# Nanobody substitutions against muconolactone Delta-isomerase

A loop aspartate, met by an arginine and a lysine of the starting nanobody, marks this site on muconolactone Delta-isomerase from Actinomycetes. All structures and outcomes here are model predictions, untested by experiment.

Target: MTSHFIVQIELAAPDDLSAETLVSLRAQETVRARELAEAGALIRLWRIPTRWANIGLWAADDEAALRSTLDSLPLRSLMTITISPVVRHPSDPDGDCNQRTDQR

Starting nanobody: QVQLVESGGSLVQPGGSLRLSCAASGRIKIILAMGWFRQAPGKEREFVAAIRWKDGKTNYADSAKGRFTLSRDNTKNTVYLQMNSLKPDDTAVYYCAASLANIGLSSERGYNYWGQGTQVTVSS

Co-folded model of the target and the binder:
Amino acid sequence: MTSHFIVQIELAAPDDLSAETLVSLRAQETVRARELAEAGALIRLWRIPTRWANIGLWAADDEAALRSTLDSLPLRSLMTITISPVVRHPSDPDGDCNQRTDQR
Amino acid sequence: QVQLVESGGSLVQPGGSLRLSCAASGRIKIILAMGWFRQAPGKEREFVAAIRWKDGKTNYADSAKGRFTLSRDNTKNTVYLQMNSLKPDDTAVYYCAASLANIGLSSERGYNYWGQGTQVTVSS
């Protein structure tokens, strides 16, 4: 059974993190995010403009599984994470809302 | 890339026990879960058990529940499947699998790397 979550991530580098280390971690993050997207865990990702932050739509079996997945991100130690579980809304214009009126 | 090597498959009598091992090597830091599947002759591969790497949560197929125990040794990057009260219906090739994400762990689709299999035969 797959659950869905909106995940907001705010990032901040500590003052003592070298530019070289940060570049390396960002490159590793790109590779890891692609792997997670290919596995179906990362569905959508949007950058929040004007700051180092993003919002994503994620899938996992439960919230503990999601947190374990997020902990595998190379930049995890720089992140503050907010997780909101979500389900499809009947009025979702991109969803199958006309068929999913919960056949009473 | 991740390599998985199963071992411990053998011929045993009904009612017997057997312990399978699966050792992971390569890019093991990216593994988030490990699982066991099996395939009997002429049947589709089916889920047996899975363990989430970080919190150790396990899940078992109904056919394995109460008889099989999945455990891990993080220091050796190895998982073990202890199989007790074996029945002829447990005869199959057992495959170890590793997942890069914690999603769909009861399905083959949830796994990215597979071992080559180890034969378990339960025969009177």
């Amino acid at each position: 059974m797959t659950s869905h979550f909106i995940v907001q991530i705010e990032l901040a580098a500590p003052d003592d993190l070298s530019a070289e280390t940060l570049v390396s971690l960002r490159a590793q993050e790109t590779v890891r995010a692609r792997e997670l997207a290919e596995a179906g865990a990362l569905i959508r990702l949007w950058r929040i403009p004007t700051r180092w932050a993003n919002i994503g739509l994620w899938a996992a079996d439960d919230e503990a599984a999601l947190r374990s997945t997020l902990d595998s991100l190379p930049l995890r130690s720089l992140m503050t994470i907010t997780i909101s579980p979500v389900v499809r809304h009947p009025s979702d214009p991109d969803g199958d809302c006309n068929q999913r009126t919960d056949q009473r | 890339q991740v390599q998985l090597v199963e071992s411990g498959g053998s011929l045993v009598q009904p009612g017997g026990s057997l312990r399978l091992s699966c050792a992971a090597s390569g890019r093991i830091k990216i593994i988030l879960a490990m699982g066991w599947f099996r395939q009997a002759p002429g049947k589709e591969r089916e889920f047996v058990a899975a363990i989430r790497w970080k919190d150790g949560k396990t899940n078992y197929a109904d056919s394995a529940k109460g008889r099989f125990t999945l455990s891990r040794d993080n220091t050796k990057n190895t998982v073990y499947l202890q199989m007790n009260s074996l029945k002829p219906d447990d005869t199959a090739v057992y495959y170890c699998a590793a997942s890069l994400a914690n999603i769909g762990l009861s399905s083959e689709r949830g796994y990215n790397y597979w071992g080559q299999g180890t034969q378990v035969t339960v025969s009177s």

Numbering runs sequentially along each chain and follows no antibody scheme. The aspartate is target D62, and its partners are R52 and K57 in the binder's CDR2. In CDR3, N102 and G104 hydrogen-bond through their backbones to target D61, while I103 lies against target T2, A59 and A60. Each trial modifies the running best, initially this design, and is compared with it.

1. After G110P and N112R in CDR3, how well does the nanobody bind? Prediction: Probably about as well as before. P110 brushes target A39, R112 forms salt bridges with target E35 and E38, and I103 gains contact with target G40 and A41. However, binder R27 loses its salt bridge to E35, and N102 its hydrogen bond to the backbone of target A65. Gains and losses may cancel, and the pair is dropped.

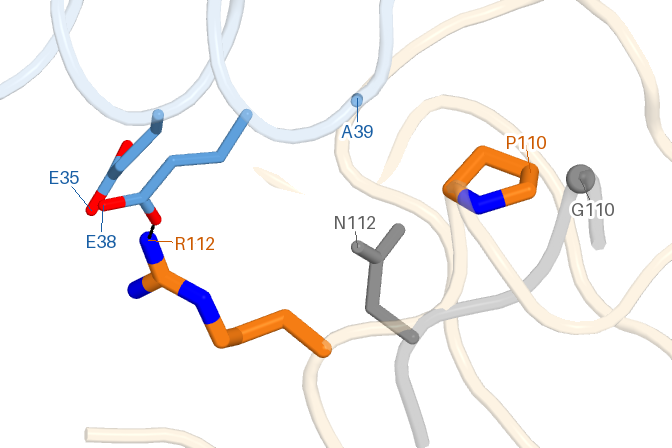
G110P and N112R near target E35, E38 and A39, with old side chains gray, new ones orange and target residues blue. Throughout, dashed lines are the polar contacts of just the one model drawn; the text follows the consensus of the predictions, so the two can differ.

2. Could I103V with G110P strengthen binding? Prediction: Yes, it likely does. The smaller V103 keeps the contacts with target T2, A59 and A60 and adds A41, although binder N102 again loses its bond to target A65. Valine may fit this mostly small-residue patch better, or proline may steady CDR3. Both enter the running best.

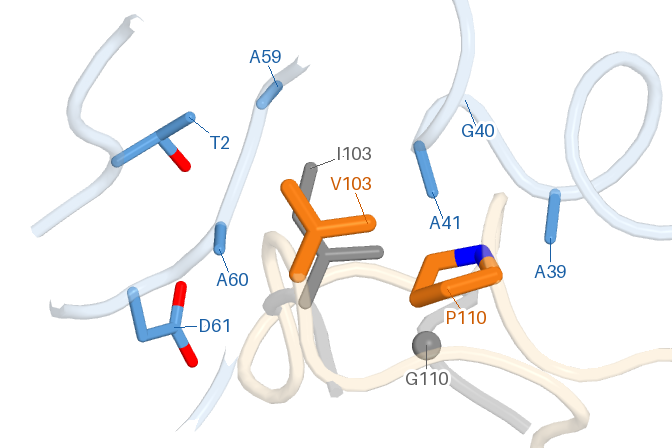
I103V and G110P with target T2, A39 to A41 and A59 to D61.

3. Does the N112W variant hold the target more tightly? Prediction: Seemingly not; its grip loosens sharply. N112 only grazes target E38 and A39, yet with tryptophan the model cannot place the nanobody reliably. A bulky, uncharged ring may be ill suited to this acidic edge. N112 stays.

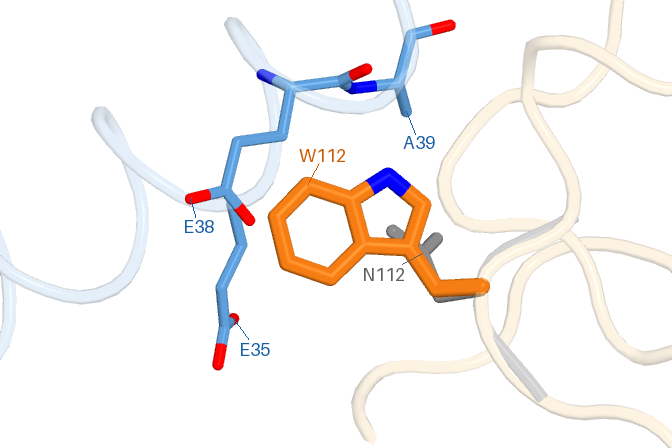
N112W laid onto the earlier pose, near target E35, E38 and A39.

4. If we make I28T in CDR1, do we lose affinity? Prediction: No, it is roughly kept. Neither residue makes lasting contact with the target, which probably explains why added polarity matters little. The running best is unchanged.

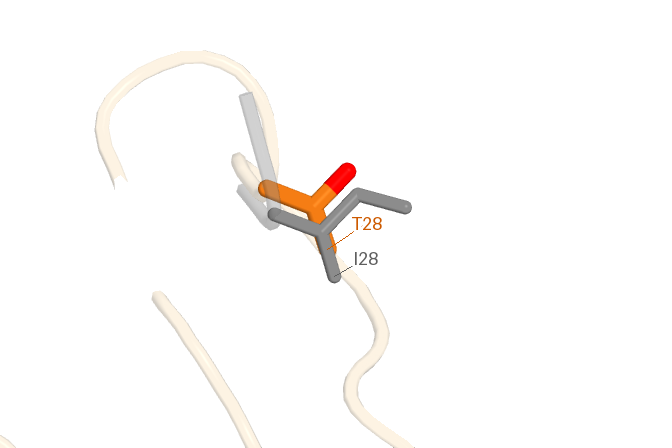
I28T, with no target residue close enough to draw.

5. How does the nanobody bind after N102I in CDR3? Prediction: Probably far less well. N102 rests against target A65 and shares a backbone hydrogen bond with target D61, whereas the variant has no dependable binding geometry. Isoleucine branches close to the backbone and may resist the loop shape this bond needs. It is discarded.

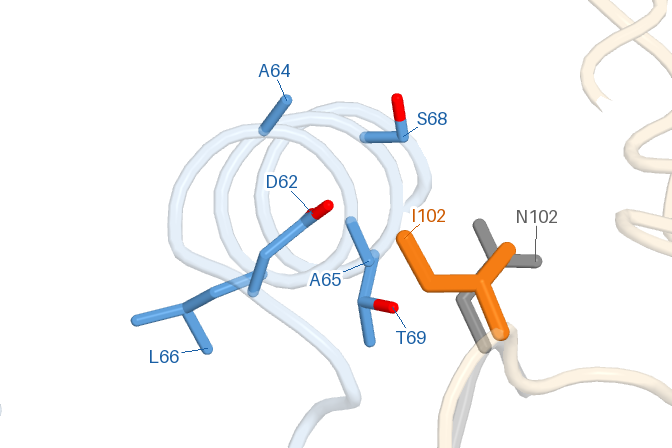
N102I laid onto the earlier pose, near target D62, A65, S68 and T69.

6. Could S99A and N112R in CDR3 boost binding? Prediction: Yes, they likely do. Position 99 stays out of steady contact, while R112 turns a light touch into a salt bridge with target E38. Binder R109 now bonds to the E38 backbone and meets target A39, and V103 reaches target G40. Charge pairing is a plausible cause, but S99A may contribute, especially as N112R brings no net gain in trial 1. Both are kept.

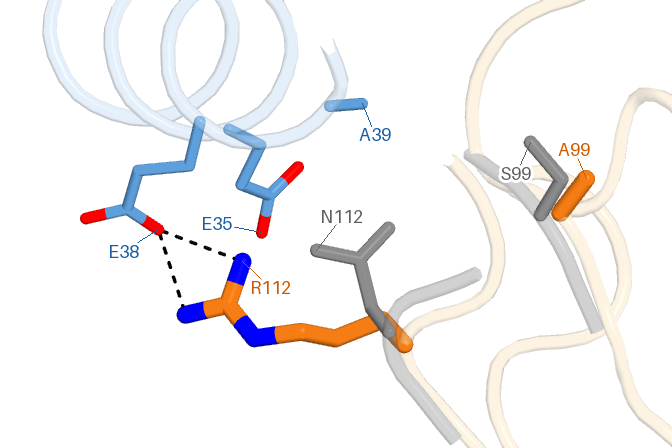
S99A and N112R with target E35, E38 and A39.

7. Does the N102P variant grip more tightly? Prediction: Seemingly yes, by a wide margin. Proline preserves the backbone bond to target D61 and the contact with A65, and binder K54 settles against target S68. Such similar contacts hardly explain the gain. Asparagine and proline both suit turns better than isoleucine, and proline may also fix the loop in its bound shape. P102 is carried forward.

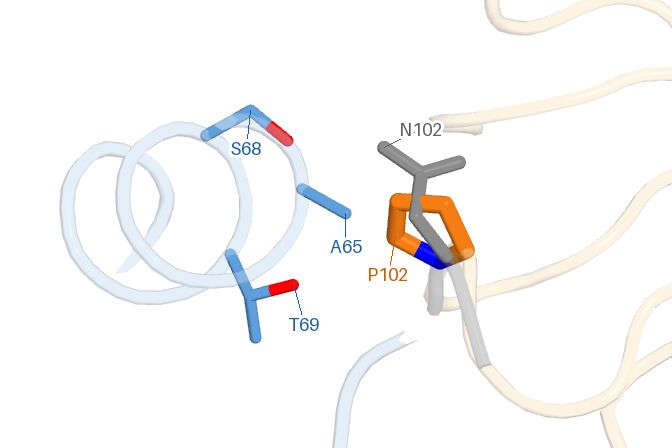
N102P beside target A65, S68 and T69.

8. If we make L32K in CDR1 and L105F in CDR3, do we lose affinity? Prediction: Yes, it falls steeply. Beforehand, L32 leans on target T69 and L105 skims target D61; afterwards, no trustworthy complex emerges. Lysine brings charge to a packing contact and phenylalanine adds bulk, so either could be responsible. Neither is kept.

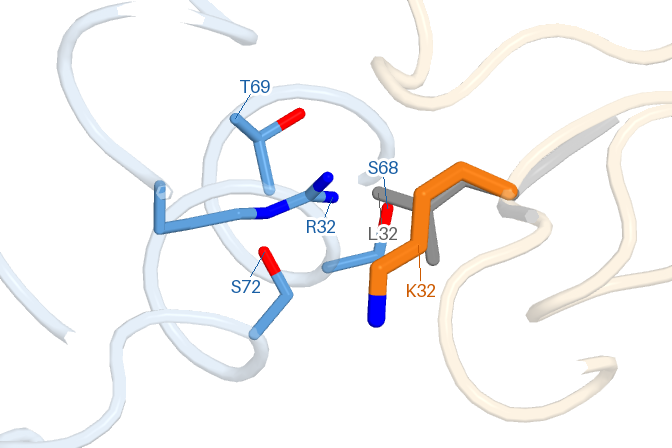
L32K laid onto the earlier pose, near target R32, S68, T69 and S72.

9. After L32F and V103Y, how well does it bind? Prediction: Probably much less well. The model loses any clear placement of the nanobody. Aromatic rings may crowd target T69, where binder L32 sits, or the G40, A41, A59 and A60 patch that holds V103. Their effects cannot be separated, and both are dropped.

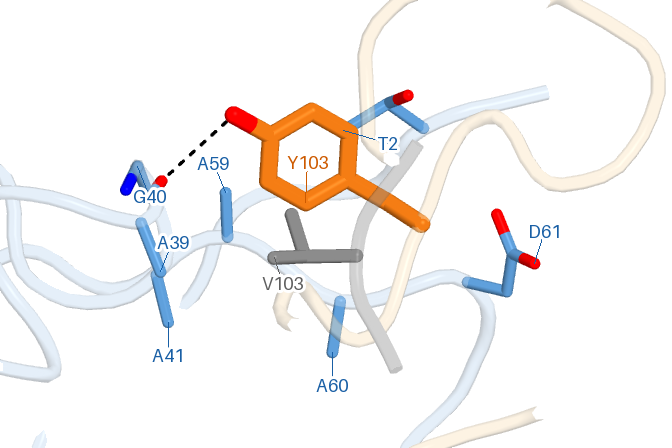
V103Y with target T2, A39 to A41 and A59 to D61.

10. Could D55F in CDR2 with V103S improve binding? Prediction: No, it likely weakens it greatly. The variant's position on the target is uncertain. Serine offers less nonpolar surface to the alanine-rich patch than valine, a plausible cost, but replacing D55, which just reaches target A64, may also matter. The running best stands.

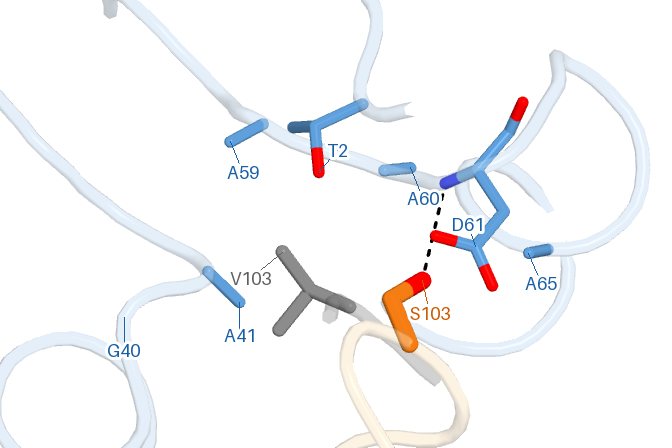
V103S near target G40, A41, A59 and A60.

11. Does the R52I variant hold on more tightly? Prediction: Seemingly not; its hold is far weaker. R52 forms a salt bridge with target D62 and lies against A65, while the isoleucine variant finds no convincing fit. A short hydrocarbon side chain presumably cannot replace arginine's reach and charge. R52 stays.

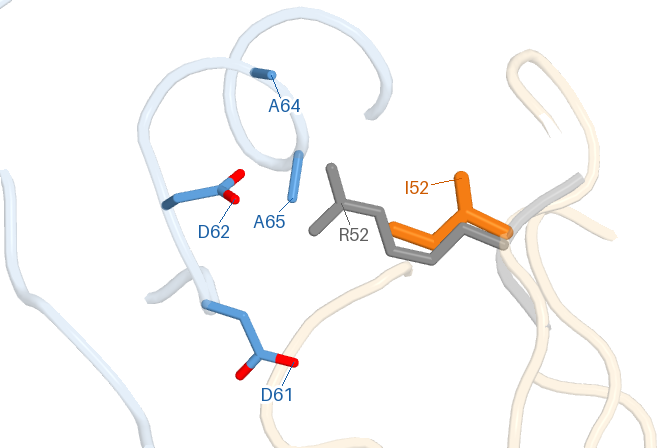
R52I near target D61, D62, A64 and A65.

12. If we make K54F in CDR2 and S106R in CDR3, does affinity drop? Prediction: No, it stays about level. F54 extends the contact at target S68 to A64 and A65, but binder R52 loses its own contact with A65, perhaps an even trade. Position 106 engages the target steadily in neither form. The pair is not adopted.

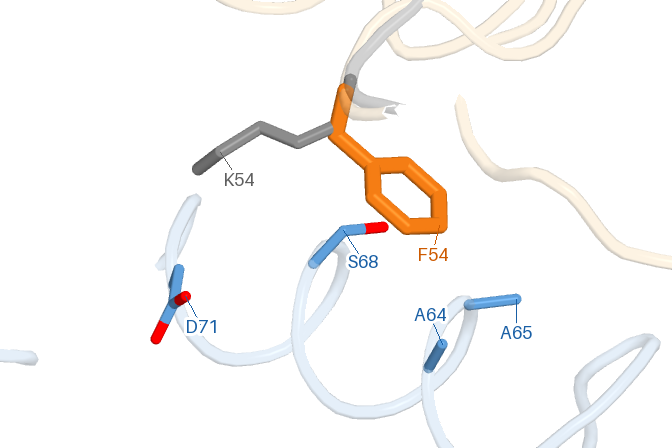
K54F beside target A64, A65, S68 and D71.

13. How well does it bind after D55F and L100H? Prediction: Probably less well. In CDR3, H100 keeps leucine's backbone bond to target R32 and contact with E35, and adds a hydrogen bond to R32. Yet F55 loses touch with target A64, binder R52 and K54 slip off target A65 and S68, and binder R109 loses its bond to target E38. These losses seem to outweigh the new bond, and both substitutions are dropped.

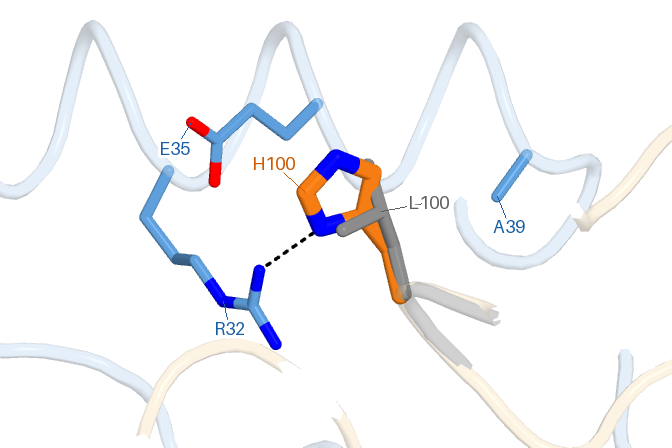
L100H with target R32, E35 and A39.

14. Could L32Y with L100K boost binding? Prediction: No, it likely reduces it severely. No reliable complex is found. Tyrosine may be too large where binder L32 meets target T69, and K100, though near target E35, could be repelled by target R32. Both leucines remain.

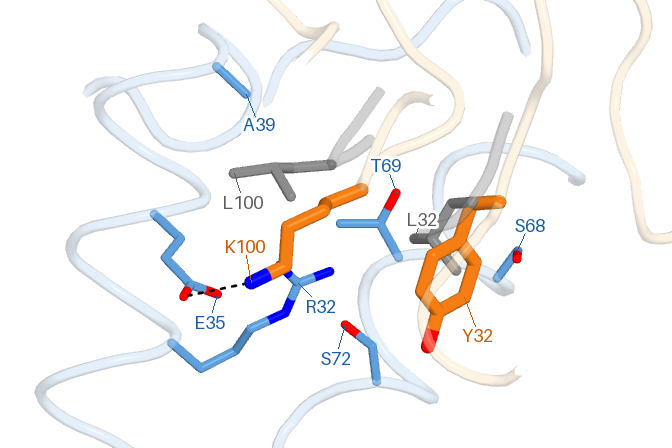
L32Y and L100K near target R32, E35, T69 and S72.

15. Is the grip tighter with R52Q? Prediction: Seemingly not; it is much looser. Glutamine loses the salt bridge to target D62 and makes only glancing contact with A65. Together with R52I, this suggests that neither a nonpolar nor a neutral polar side chain replaces the long, positive arginine, which stays.

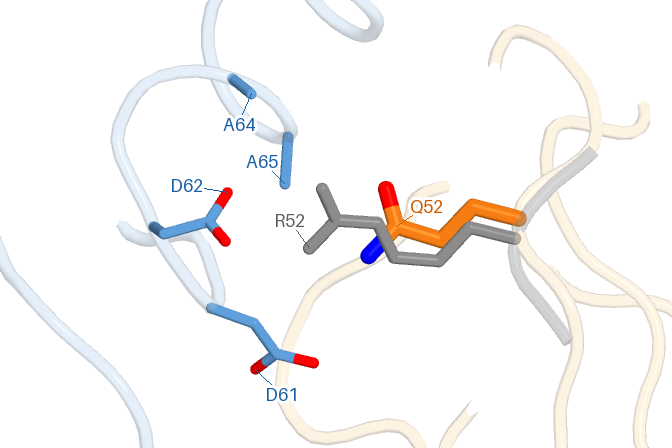
R52Q near target D61, D62, A64 and A65.

16. If we make I31T in CDR1 and K54S in CDR2, do we lose affinity? Prediction: No, we gain it. Position 31 has no steady target contact either way, and S54 touches target S68 more lightly than lysine does. The contacts do not explain the gain or assign it to either substitution. Both join the running best.

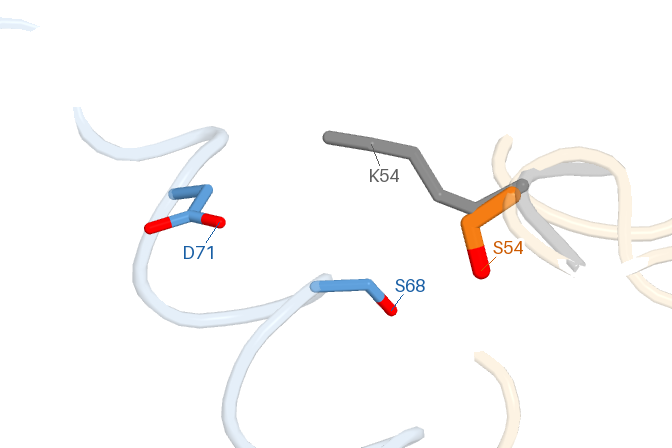
K54S near target S68 and D71.

17. After R52E and R109V, how well does it bind? Prediction: Probably far less well. The model cannot settle on a bound arrangement. E52 would face the like charge of target D62. In CDR3, valine cannot reproduce the arginine side chain's reach toward the backbone of target A37 and E38, or probably its contact with A39 and G40. Either could hurt, and neither is kept.

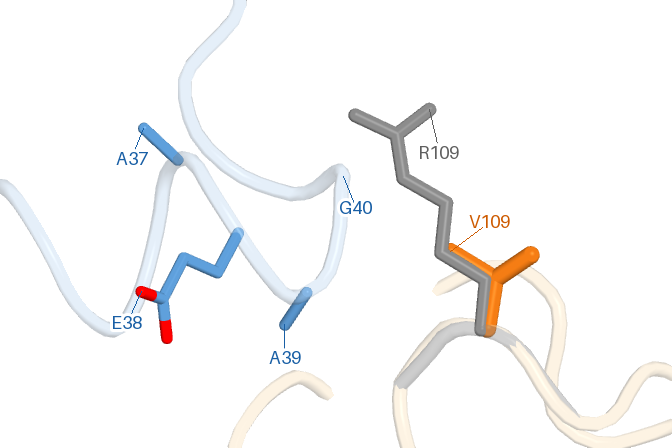
R109V laid onto the earlier pose, near target A37, E38, A39 and G40.

The best design comes from trial 16 and carries I31T, K54S, S99A, N102P, I103V, G110P and N112R. It is predicted to bind far better than the starting nanobody, with a confidently modelled interface.

Final nanobody: QVQLVESGGSLVQPGGSLRLSCAASGRIKITLAMGWFRQAPGKEREFVAAIRWSDGKTNYADSAKGRFTLSRDNTKNTVYLQMNSLKPDDTAVYYCAAALAPVGLSSERPYRYWGQGTQVTVSS

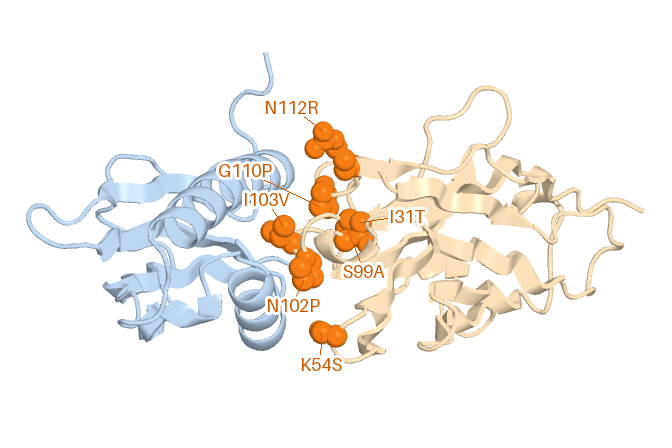
The final complex, with the target pale blue, the binder pale orange and side chains that differ from the start as orange spheres.

The predictions favor positive side chains at the target's acidic points: binder R52 and K57 at D62, and R112 at E38, with R109 bonding to the neighboring target backbone. They favor proline at binder 102, whose backbone, like that of G104, bonds to target D61, and a compact nonpolar valine at 103 against target G40, A41, A59 and A60. Leucine remains the choice at binder 32, against target T69 and S72, and at 100, beside target R32, E35 and A39.

The clearest things to avoid are removing R52, isoleucine at 102 and tryptophan at 112. Charged or aromatic residues at binder 32, tyrosine or serine at 103, histidine or lysine at 100 and valine at 109 also look unfavorable, though each is seen only alongside another substitution.